# Side-chain changes in an antibody Fv against a halobacterial thioredoxin family protein

The target is a thioredoxin family protein from Halobacteria: MTANGGNGGGSLENERDKCGRSVPASVSDNPEKPLRVENADKLHEVIAAHGLVLVDCYTNGCTLCQAIEPVVGNVARATDATVVMVNPGNDLSLVERYNIRSVPTLLLFEDGNLVGRMADGFRGTDAVVAFVEETAS

The starting Fv, with heavy (HC) and light (LC) chains each numbered sequentially: VH: QVQLVQSGAEVKKPGASVKVSCKASGYTFTHYLIHWVRQAPGQGLEWMGRIRAKKGSTKYAPRLQDRVTMTRDTSTSTVYMELSSLRSEDTAVYYCARMNSPASDYWGQGTTVTVSS VL: DVVMTQSPLSLPVTLGQPASISCKSSQSVLIENVFNYLNWFQQRPGQSPRRLIYWASNLDSGVPDRFSGSGSGTDFTLKISRVEAEDVGVYYCMQDLYSPRTFGQGTRLEIK

Computed backbone of the complex, before any changes:
Amino acid sequence: MTANGGNGGGSLENERDKCGRSVPASVSDNPEKPLRVENADKLHEVIAAHGLVLVDCYTNGCTLCQAIEPVVGNVARATDATVVMVNPGNDLSLVERYNIRSVPTLLLFEDGNLVGRMADGFRGTDAVVAFVEETAS
Amino acid sequence: QVQLVQSGAEVKKPGASVKVSCKASGYTFTHYLIHWVRQAPGQGLEWMGRIRAKKGSTKYAPRLQDRVTMTRDTSTSTVYMELSSLRSEDTAVYYCARMNSPASDYWGQGTTVTVSS
Amino acid sequence: DVVMTQSPLSLPVTLGQPASISCKSSQSVLIENVFNYLNWFQQRPGQSPRRLIYWASNLDSGVPDRFSGSGSGTDFTLKISRVEAEDVGVYYCMQDLYSPRTFGQGTRLEIK
């Protein structure tokens, strides 16, 4: 159970929001849990700082998004992708730029370039890992 | 300050192998890919392949895939490119580069490899 | 492999005048109807390449705004609004969508 202690999460400074969600800073250059970011600027900072990024686009109250959240957590552990979660309702430029028409939508970035999209509703861990590994190479 | 520093020039005979190193500093090595690009004298640029630093996964240009091997050592933040069965047409300057579209690109200084009998 | 064709291959220009370089790809590099994965590089004499432009039209940090890129799909253009002495070198386009990544032949820009 991942209780969130803070409501302002989504900053790249996940250490700042450590009262609710902490990443052990001493052991990971690539967090084992998804990062939450609040807007396009923060998303693009992560894409610029990492060579392989899987973005989970969600909205509040989305049942399929809730169901896929453990899956993308597993993907963060099973691949070398950095996993980021963003709510495009918080920044409509994301909807426009990436043509997000449904949630959950998974976007894969390699070297800062969007190289793949998966918007098929719920998909299990094996399917998302295959998507990451086959599309990125 | 991001830097990619390559090993020095090499002179090789046909049929030999060469291994060029590229030491990265100034950023988190395992977060990025390193690309290798070569340039024969007076010629343009040729992409050779790339390696993901964290897990070492590689993608090679098909023309070279039977002769090129890329590896890395995360403890020294260094990538290596090895080219085997050298031919005279492998004479070139070899570059390593870290590229990321919304971030700046960074290139090594280049390593001259000369293949001659 | 995607073939990138540049023209002209040699471009003598008078200082202060504009320059324009064409790059055509054998396959579209437009993805999602939004992104053109086309880069432009400059290589000054004796130096490593340096990227000027990514995604066809986005200027890299530190690149003078006299450089601009345009185009979509298969046809792309790099422009220099007023050529300066420091612009001497070879310019390459590169497609960044397909494996293997491929470069154009290069355009040598010289001051006449």

Every structure and binding effect described here is computed rather than measured.

## HC Tyr32→Lys

It would seem that HC Tyr32→Lys leaves predicted affinity for the target lower. In CDR-H1, the tyrosine hydrogen-bonds to the backbone of the target's helical Ala48 and Ala49 and rests against Ala49. Lysine does the same, so the cost may lie elsewhere: HC Asn100 loses its contacts with target Ile47 and Ala48, and HC Lys55 its bond to the backbone of target Ala78. The starting Fv remains the working design.

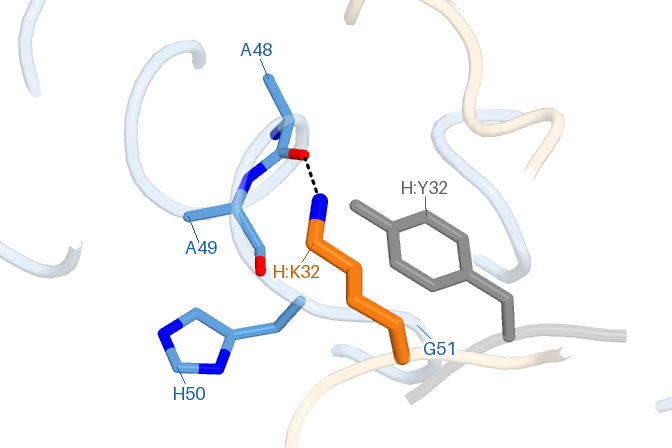
HC Tyr32→Lys beside target Ala48 and Ala49, with the old side chain gray, the new one orange and target residues blue. The close-ups each come from a single predicted structure, whose polar contacts are dashed; a bond that most other predictions lack is treated as absent in the text.

## HC Leu33→Val

The HC Leu33→Val mutant's modelled grip on the target is far looser than before. This CDR-H1 leucine lies against target Gly51, Glu110 and Asp111. With valine, the Fv cannot be placed reliably on the target. Branching next to the backbone may fit this spot poorly, though there are no new contacts to confirm it.

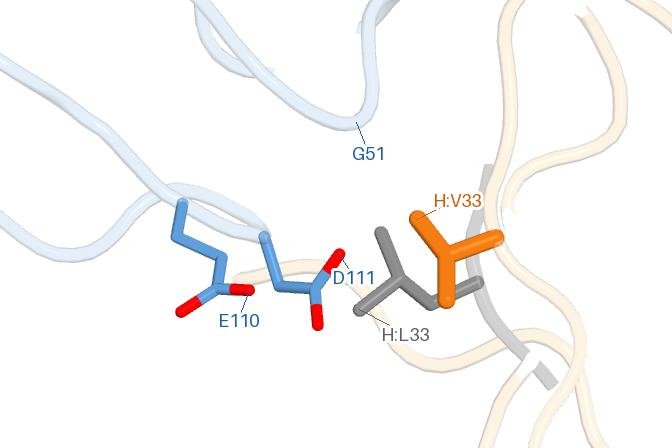
HC Leu33→Val with target Gly51, Glu110 and Asp111.

## LC Phe35→Leu

Taken on its own, LC Phe35→Leu appears to disfavor binding in the prediction. The CDR-L1 ring touches target Arg97, Tyr98 and Leu114, whereas the leucine mutant yields no dependable complex. In this design, a broad aromatic face may cover that patch better than a smaller aliphatic group.

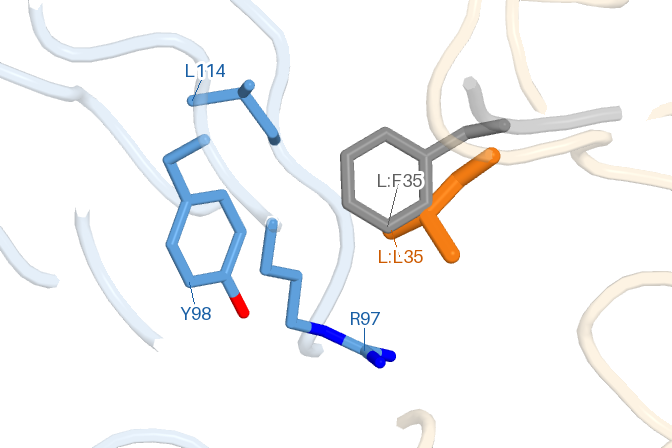
LC Phe35→Leu with target Arg97, Tyr98 and Leu114.

## LC Asp96→Tyr

LC Asp96→Tyr would seem to leave computed affinity lower. The CDR-L3 aspartate hydrogen-bonds to target Asn113, as do HC Ser101 and LC Trp55. The mutant's position on the target is uncertain, but a bulky ring in place of a compact acceptor plausibly disrupts this polar cluster.

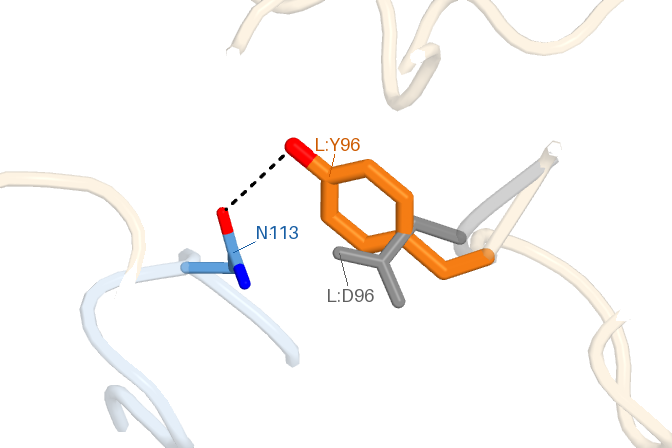
LC Asp96→Tyr with target Asn113.

## HC Arg52→Tyr

The HC Arg52→Tyr mutant's predicted grip is about as tight as before. In CDR-H2, arginine forms a salt bridge with target Asp80. Tyrosine gives that up and lies across target Gly51, Leu52 and Asp80, while HC Lys55 loses its bond to the backbone of target Ala78. Added packing may roughly repay the lost polar contacts. The working design is still the starting Fv.

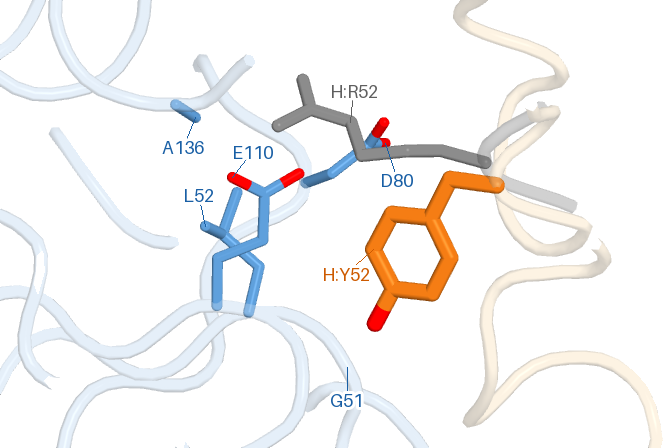
HC Arg52→Tyr with target Gly51, Leu52 and Asp80.

## HC Tyr32→Gln

On its own, HC Tyr32→Gln is predicted to favor binding. Glutamine keeps the hydrogen bonds to the backbone of target Ala48 and Ala49, and leans on target His50 instead of Ala49. HC Asn100 also gains a bond to the backbone of target Ala48. Carbonyls at the end of a helix are often free to accept hydrogen bonds, and a slender, neutral amide may serve them without disturbing its neighbors. The change enters the working design.

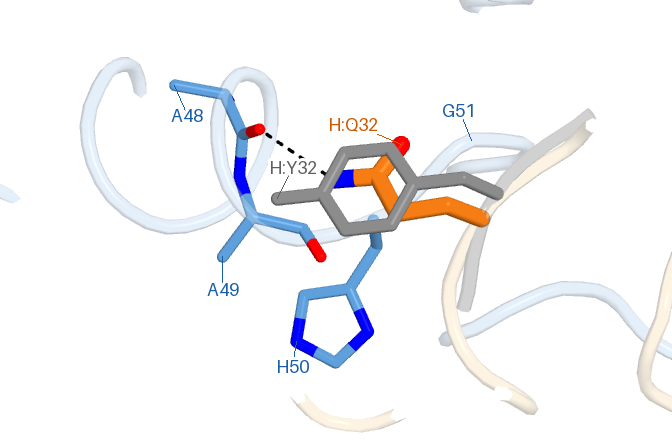
HC Tyr32→Gln with target Ala48, Ala49 and His50.

## HC Gln32→Asn

It would seem that HC Gln32→Asn leaves predicted affinity much lower. Asparagine offers the same amide on a side chain one methylene shorter, and no trustworthy bound arrangement emerges. It probably falls short of the backbone of target Ala48 and Ala49, which glutamine reaches.

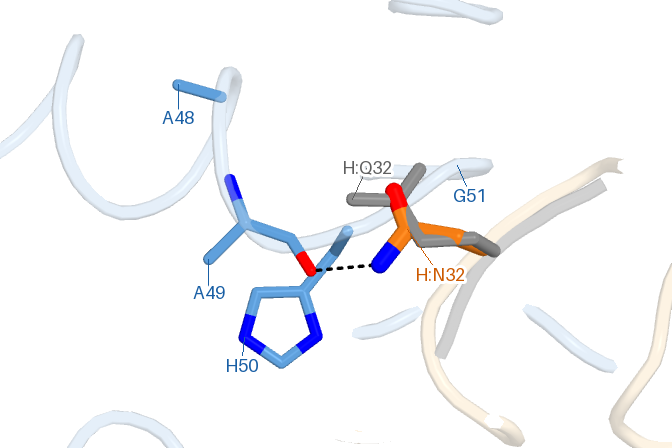
HC Gln32→Asn with target Ala48, Ala49 and His50.

## LC Tyr37→Phe

The LC Tyr37→Phe mutant's computed grip is far looser than the working design's. Either ring at this CDR-L1 position sits against target Asn113 and Leu114, but removing the hydroxyl removes a hydrogen bond to the Leu114 backbone. HC Asn100 also loses its bond to target Ala48. Since the ring's packing survives, the hydroxyl is likely an important anchor to this target strand.

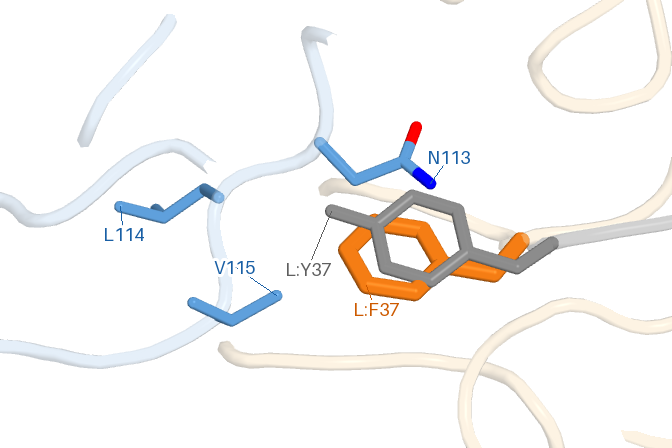
LC Tyr37→Phe with target Asn113, Leu114 and Val115.

## HC Ala103→Val

Taken alone, HC Ala103→Val appears to disfavor modelled binding strongly. Both residues only graze target Ala48 from CDR-H3. With valine, however, the Fv shifts on the target, and HC Asn100 and Pro102 no longer rest against that alanine. The extra bulk may displace the loop, which would explain how a position with so little contact can matter so much.

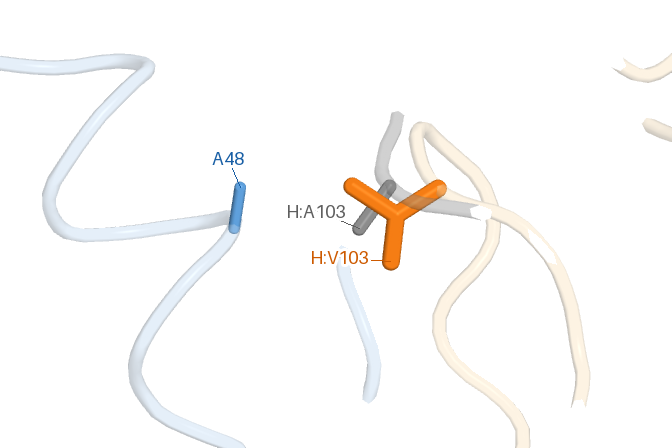
HC Ala103→Val with target Ala48.

## HC Leu33→Lys

HC Leu33→Lys would seem to leave expected affinity far lower. Leucine sits by target Glu110 and Asp111, so a positive charge looks complementary, yet the mutant has no well-defined placement. Lysine may be too long for the space, or poorly tolerated where HC Arg50 and His35 already engage those acids.

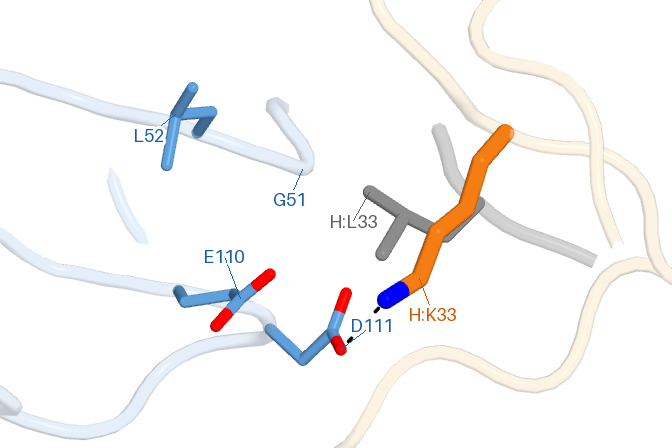
HC Leu33→Lys with target Gly51, Glu110 and Asp111.

## HC Gln32→Thr

The HC Gln32→Thr mutant's predicted grip is much looser than before. Glutamine's bonds to target Ala48 and Ala49 cannot be checked against threonine's contacts, because the mutant complex is too uncertain. Reach is again a likely reason: tyrosine, lysine and glutamine all make those bonds, and both shorter residues fare badly. Glutamine stays.

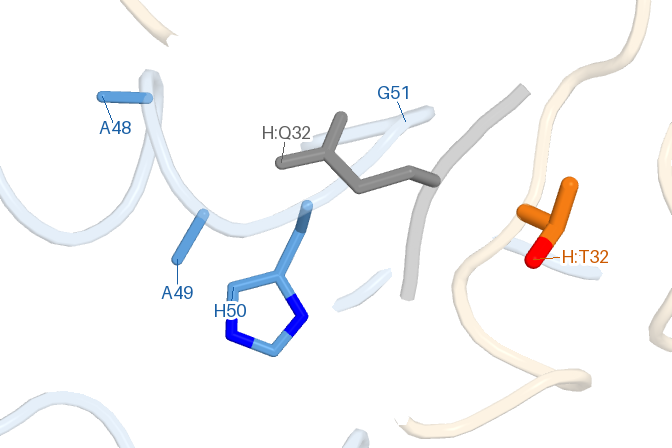
HC Gln32→Thr with target Ala48, Ala49 and His50.

## HC Arg52→Phe

By itself, HC Arg52→Phe appears to favor computed binding. In the working design, arginine forms salt bridges with target Asp80 and Glu110. Phenylalanine trades them for packing across target Gly51, Leu52, Asp80, Glu110 and Ala136. Nearby, HC Lys54 gains bonds to the backbone of target Ala76 and Ala81, and HC Lys55 pairs with target Glu32.

Despite its acids, this patch seems to suit a flat hydrophobic ring, perhaps because CDR-H2 settles better around it. The change joins HC Gln32 in the working design.

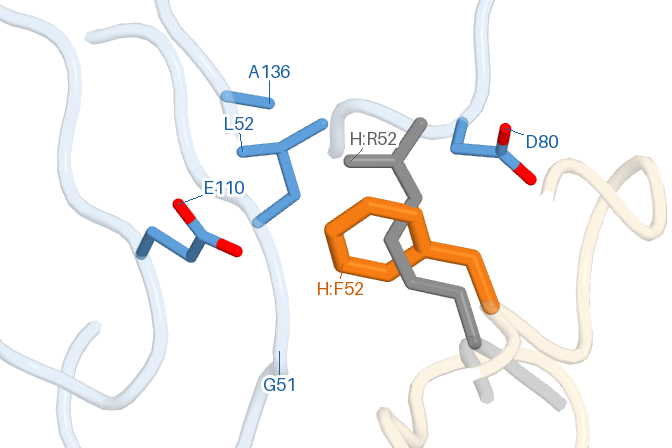
HC Arg52→Phe with target Gly51, Leu52, Asp80, Glu110 and Ala136.

## HC Pro102→Arg

It would seem that HC Pro102→Arg leaves predicted affinity higher. The CDR-H3 proline touches only target Ala48. Arginine stretches along target His44, Ile47, Ala48 and Gly112, hydrogen-bonding to His44, Tyr98 and the Gly112 backbone. Its length and hydrogen-bond donors apparently outweigh both the nearby positive charge of target Arg97 and the contacts that HC Lys54 loses with target Pro31 and Thr79. The change is carried forward.

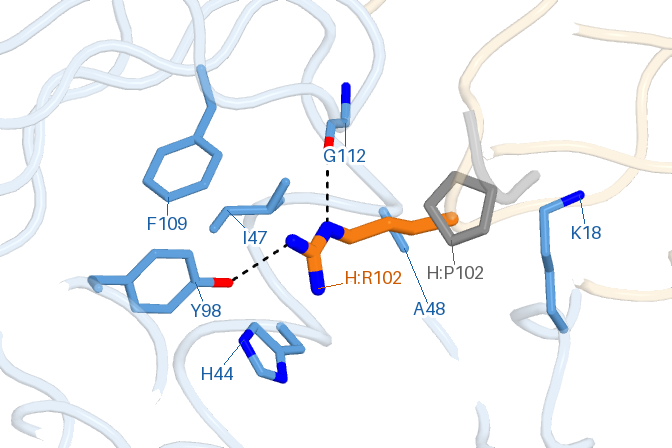
HC Pro102→Arg with target His44, Ile47, Ala48, Tyr98 and Gly112.

## HC Asn100→Trp

The HC Asn100→Trp mutant's modelled grip is looser than before. This CDR-H3 asparagine hydrogen-bonds to the backbone of target Ile47 and Ala48. Tryptophan spreads over target Ala48 through Gly51 and still touches Asp111, but makes neither bond. HC Gln32 also loses its bonds to target Ala48 and Ala49. Wider packing, even with some gains elsewhere, seems a poor exchange for the hydrogen bonds at this helix end, and asparagine stays.

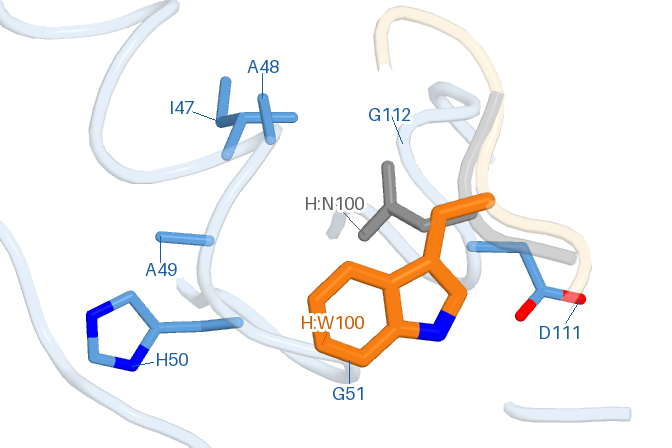
HC Asn100→Trp with target Ile47 through Gly51 and Asp111.

## HC Leu33→Ser

Taken on its own, HC Leu33→Ser is predicted to favor binding. Leucine by now merely rests against target Asp111, whereas serine hydrogen-bonds to it. Elsewhere, HC Gln32, Lys54 and Lys55 pick up contacts with target Ala49, Thr79 and Glu32, respectively, while HC Lys59 and Arg102 lose bonds to target Ala136 and His44.

A small, unbranched donor plausibly suits the carboxylate, which valine cannot hydrogen-bond and lysine may crowd, although both were tried in earlier designs. Serine joins the working design.

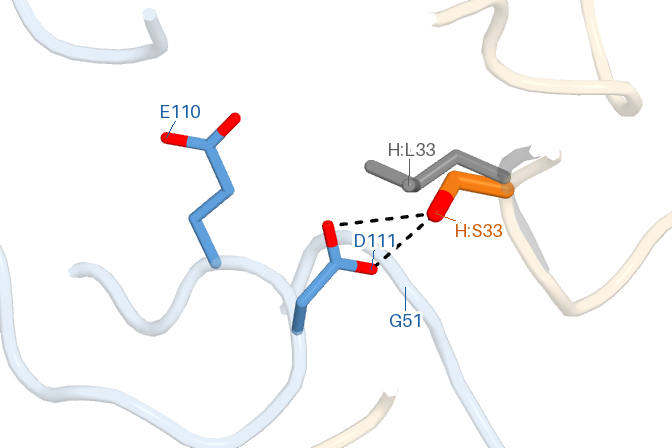
HC Leu33→Ser with target Gly51, Glu110 and Asp111.

## LC Phe35→Leu in the current working design

Here LC Phe35→Leu would seem to leave computed affinity about where it was. Phenylalanine touches target Tyr98 and Leu114, while leucine makes no lasting contact, and LC Arg101 loses a hydrogen bond to target Ser137. The contacts do not explain why this costs so little. Perhaps the altered heavy chain makes the Fv less reliant on the ring than it was at the start. Phenylalanine is retained.

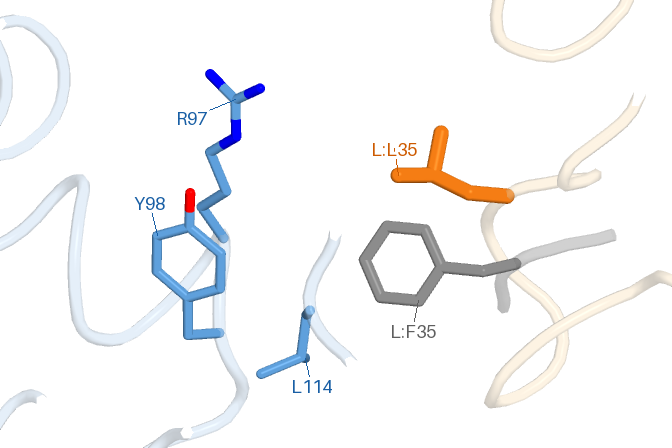
LC Phe35→Leu beside target Arg97, Tyr98 and Leu114.

## HC Phe52→Tyr

The HC Phe52→Tyr mutant's predicted grip is not noticeably tighter or looser than before. Tyrosine preserves the packing against target Gly51, Leu52, Asp80 and Glu110 and adds a hydrogen bond to Glu110, while LC Ser99 comes to touch target Ser137. The new bond may only repay the cost of stripping water from the hydroxyl. Tyrosine matches arginine in the starting Fv but phenylalanine here, so its value may depend on the surrounding residues. The change is not kept.

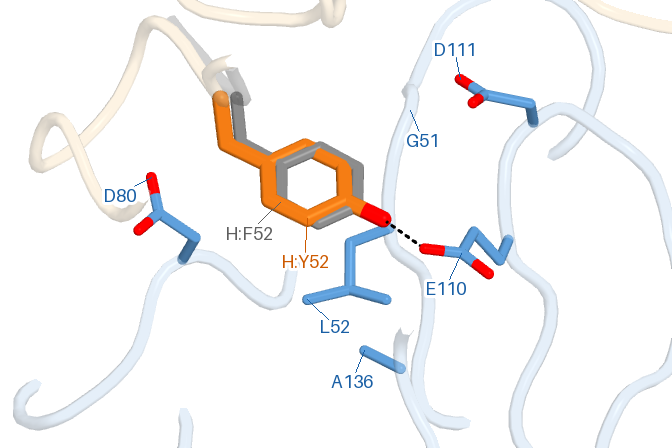
HC Phe52→Tyr with target Gly51, Leu52, Asp80 and Glu110.

## HC Tyr32→Gln/Leu33→Ser/Arg52→Phe/Pro102→Arg

The best design of the series combines these heavy-chain changes with the original light chain. It is predicted to bind far better than the starting Fv, and its interface is modelled with confidence.

Its sequence is: VH: QVQLVQSGAEVKKPGASVKVSCKASGYTFTHQSIHWVRQAPGQGLEWMGRIFAKKGSTKYAPRLQDRVTMTRDTSTSTVYMELSSLRSEDTAVYYCARMNSRASDYWGQGTTVTVSS VL: DVVMTQSPLSLPVTLGQPASISCKSSQSVLIENVFNYLNWFQQRPGQSPRRLIYWASNLDSGVPDRFSGSGSGTDFTLKISRVEAEDVGVYYCMQDLYSPRTFGQGTRLEIK

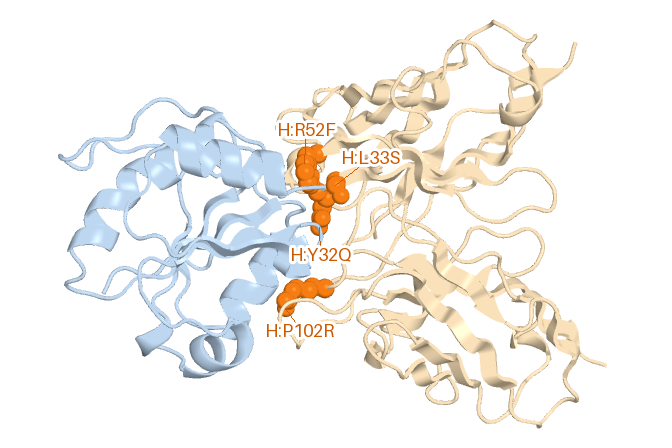
The final complex, with the target pale blue, the Fv pale orange and side chains that differ from the start as orange spheres.

## What this target wants from a binder

At the helix end formed by target Ile47 to Ala49, the predictions favor neutral donors that reach the backbone: glutamine at HC 32 and asparagine at HC 100. Beside target Asp111 they favor a small hydroxyl, serine at HC 33. The patch around target Gly51 and Leu52 suits an aromatic ring at HC 52, with phenylalanine and tyrosine comparable in the final design. At HC 102, a long arginine is preferred to proline and reaches target Tyr98 and Gly112.

On the light chain, the predictions favor keeping the hydroxyl of LC Tyr37 for the target Leu114 backbone, and LC Asp96 for target Asn113. The ring of LC Phe35 matters in the starting Fv but appears replaceable by leucine in the final one.

They argue against short side chains or lysine at HC 32, valine or lysine at HC 33, and added bulk at HC 100, HC 103 or LC 96. Across these mutants, well-placed hydrogen bonds and a good fit are better guides to predicted affinity than opposite charges or wider contact alone.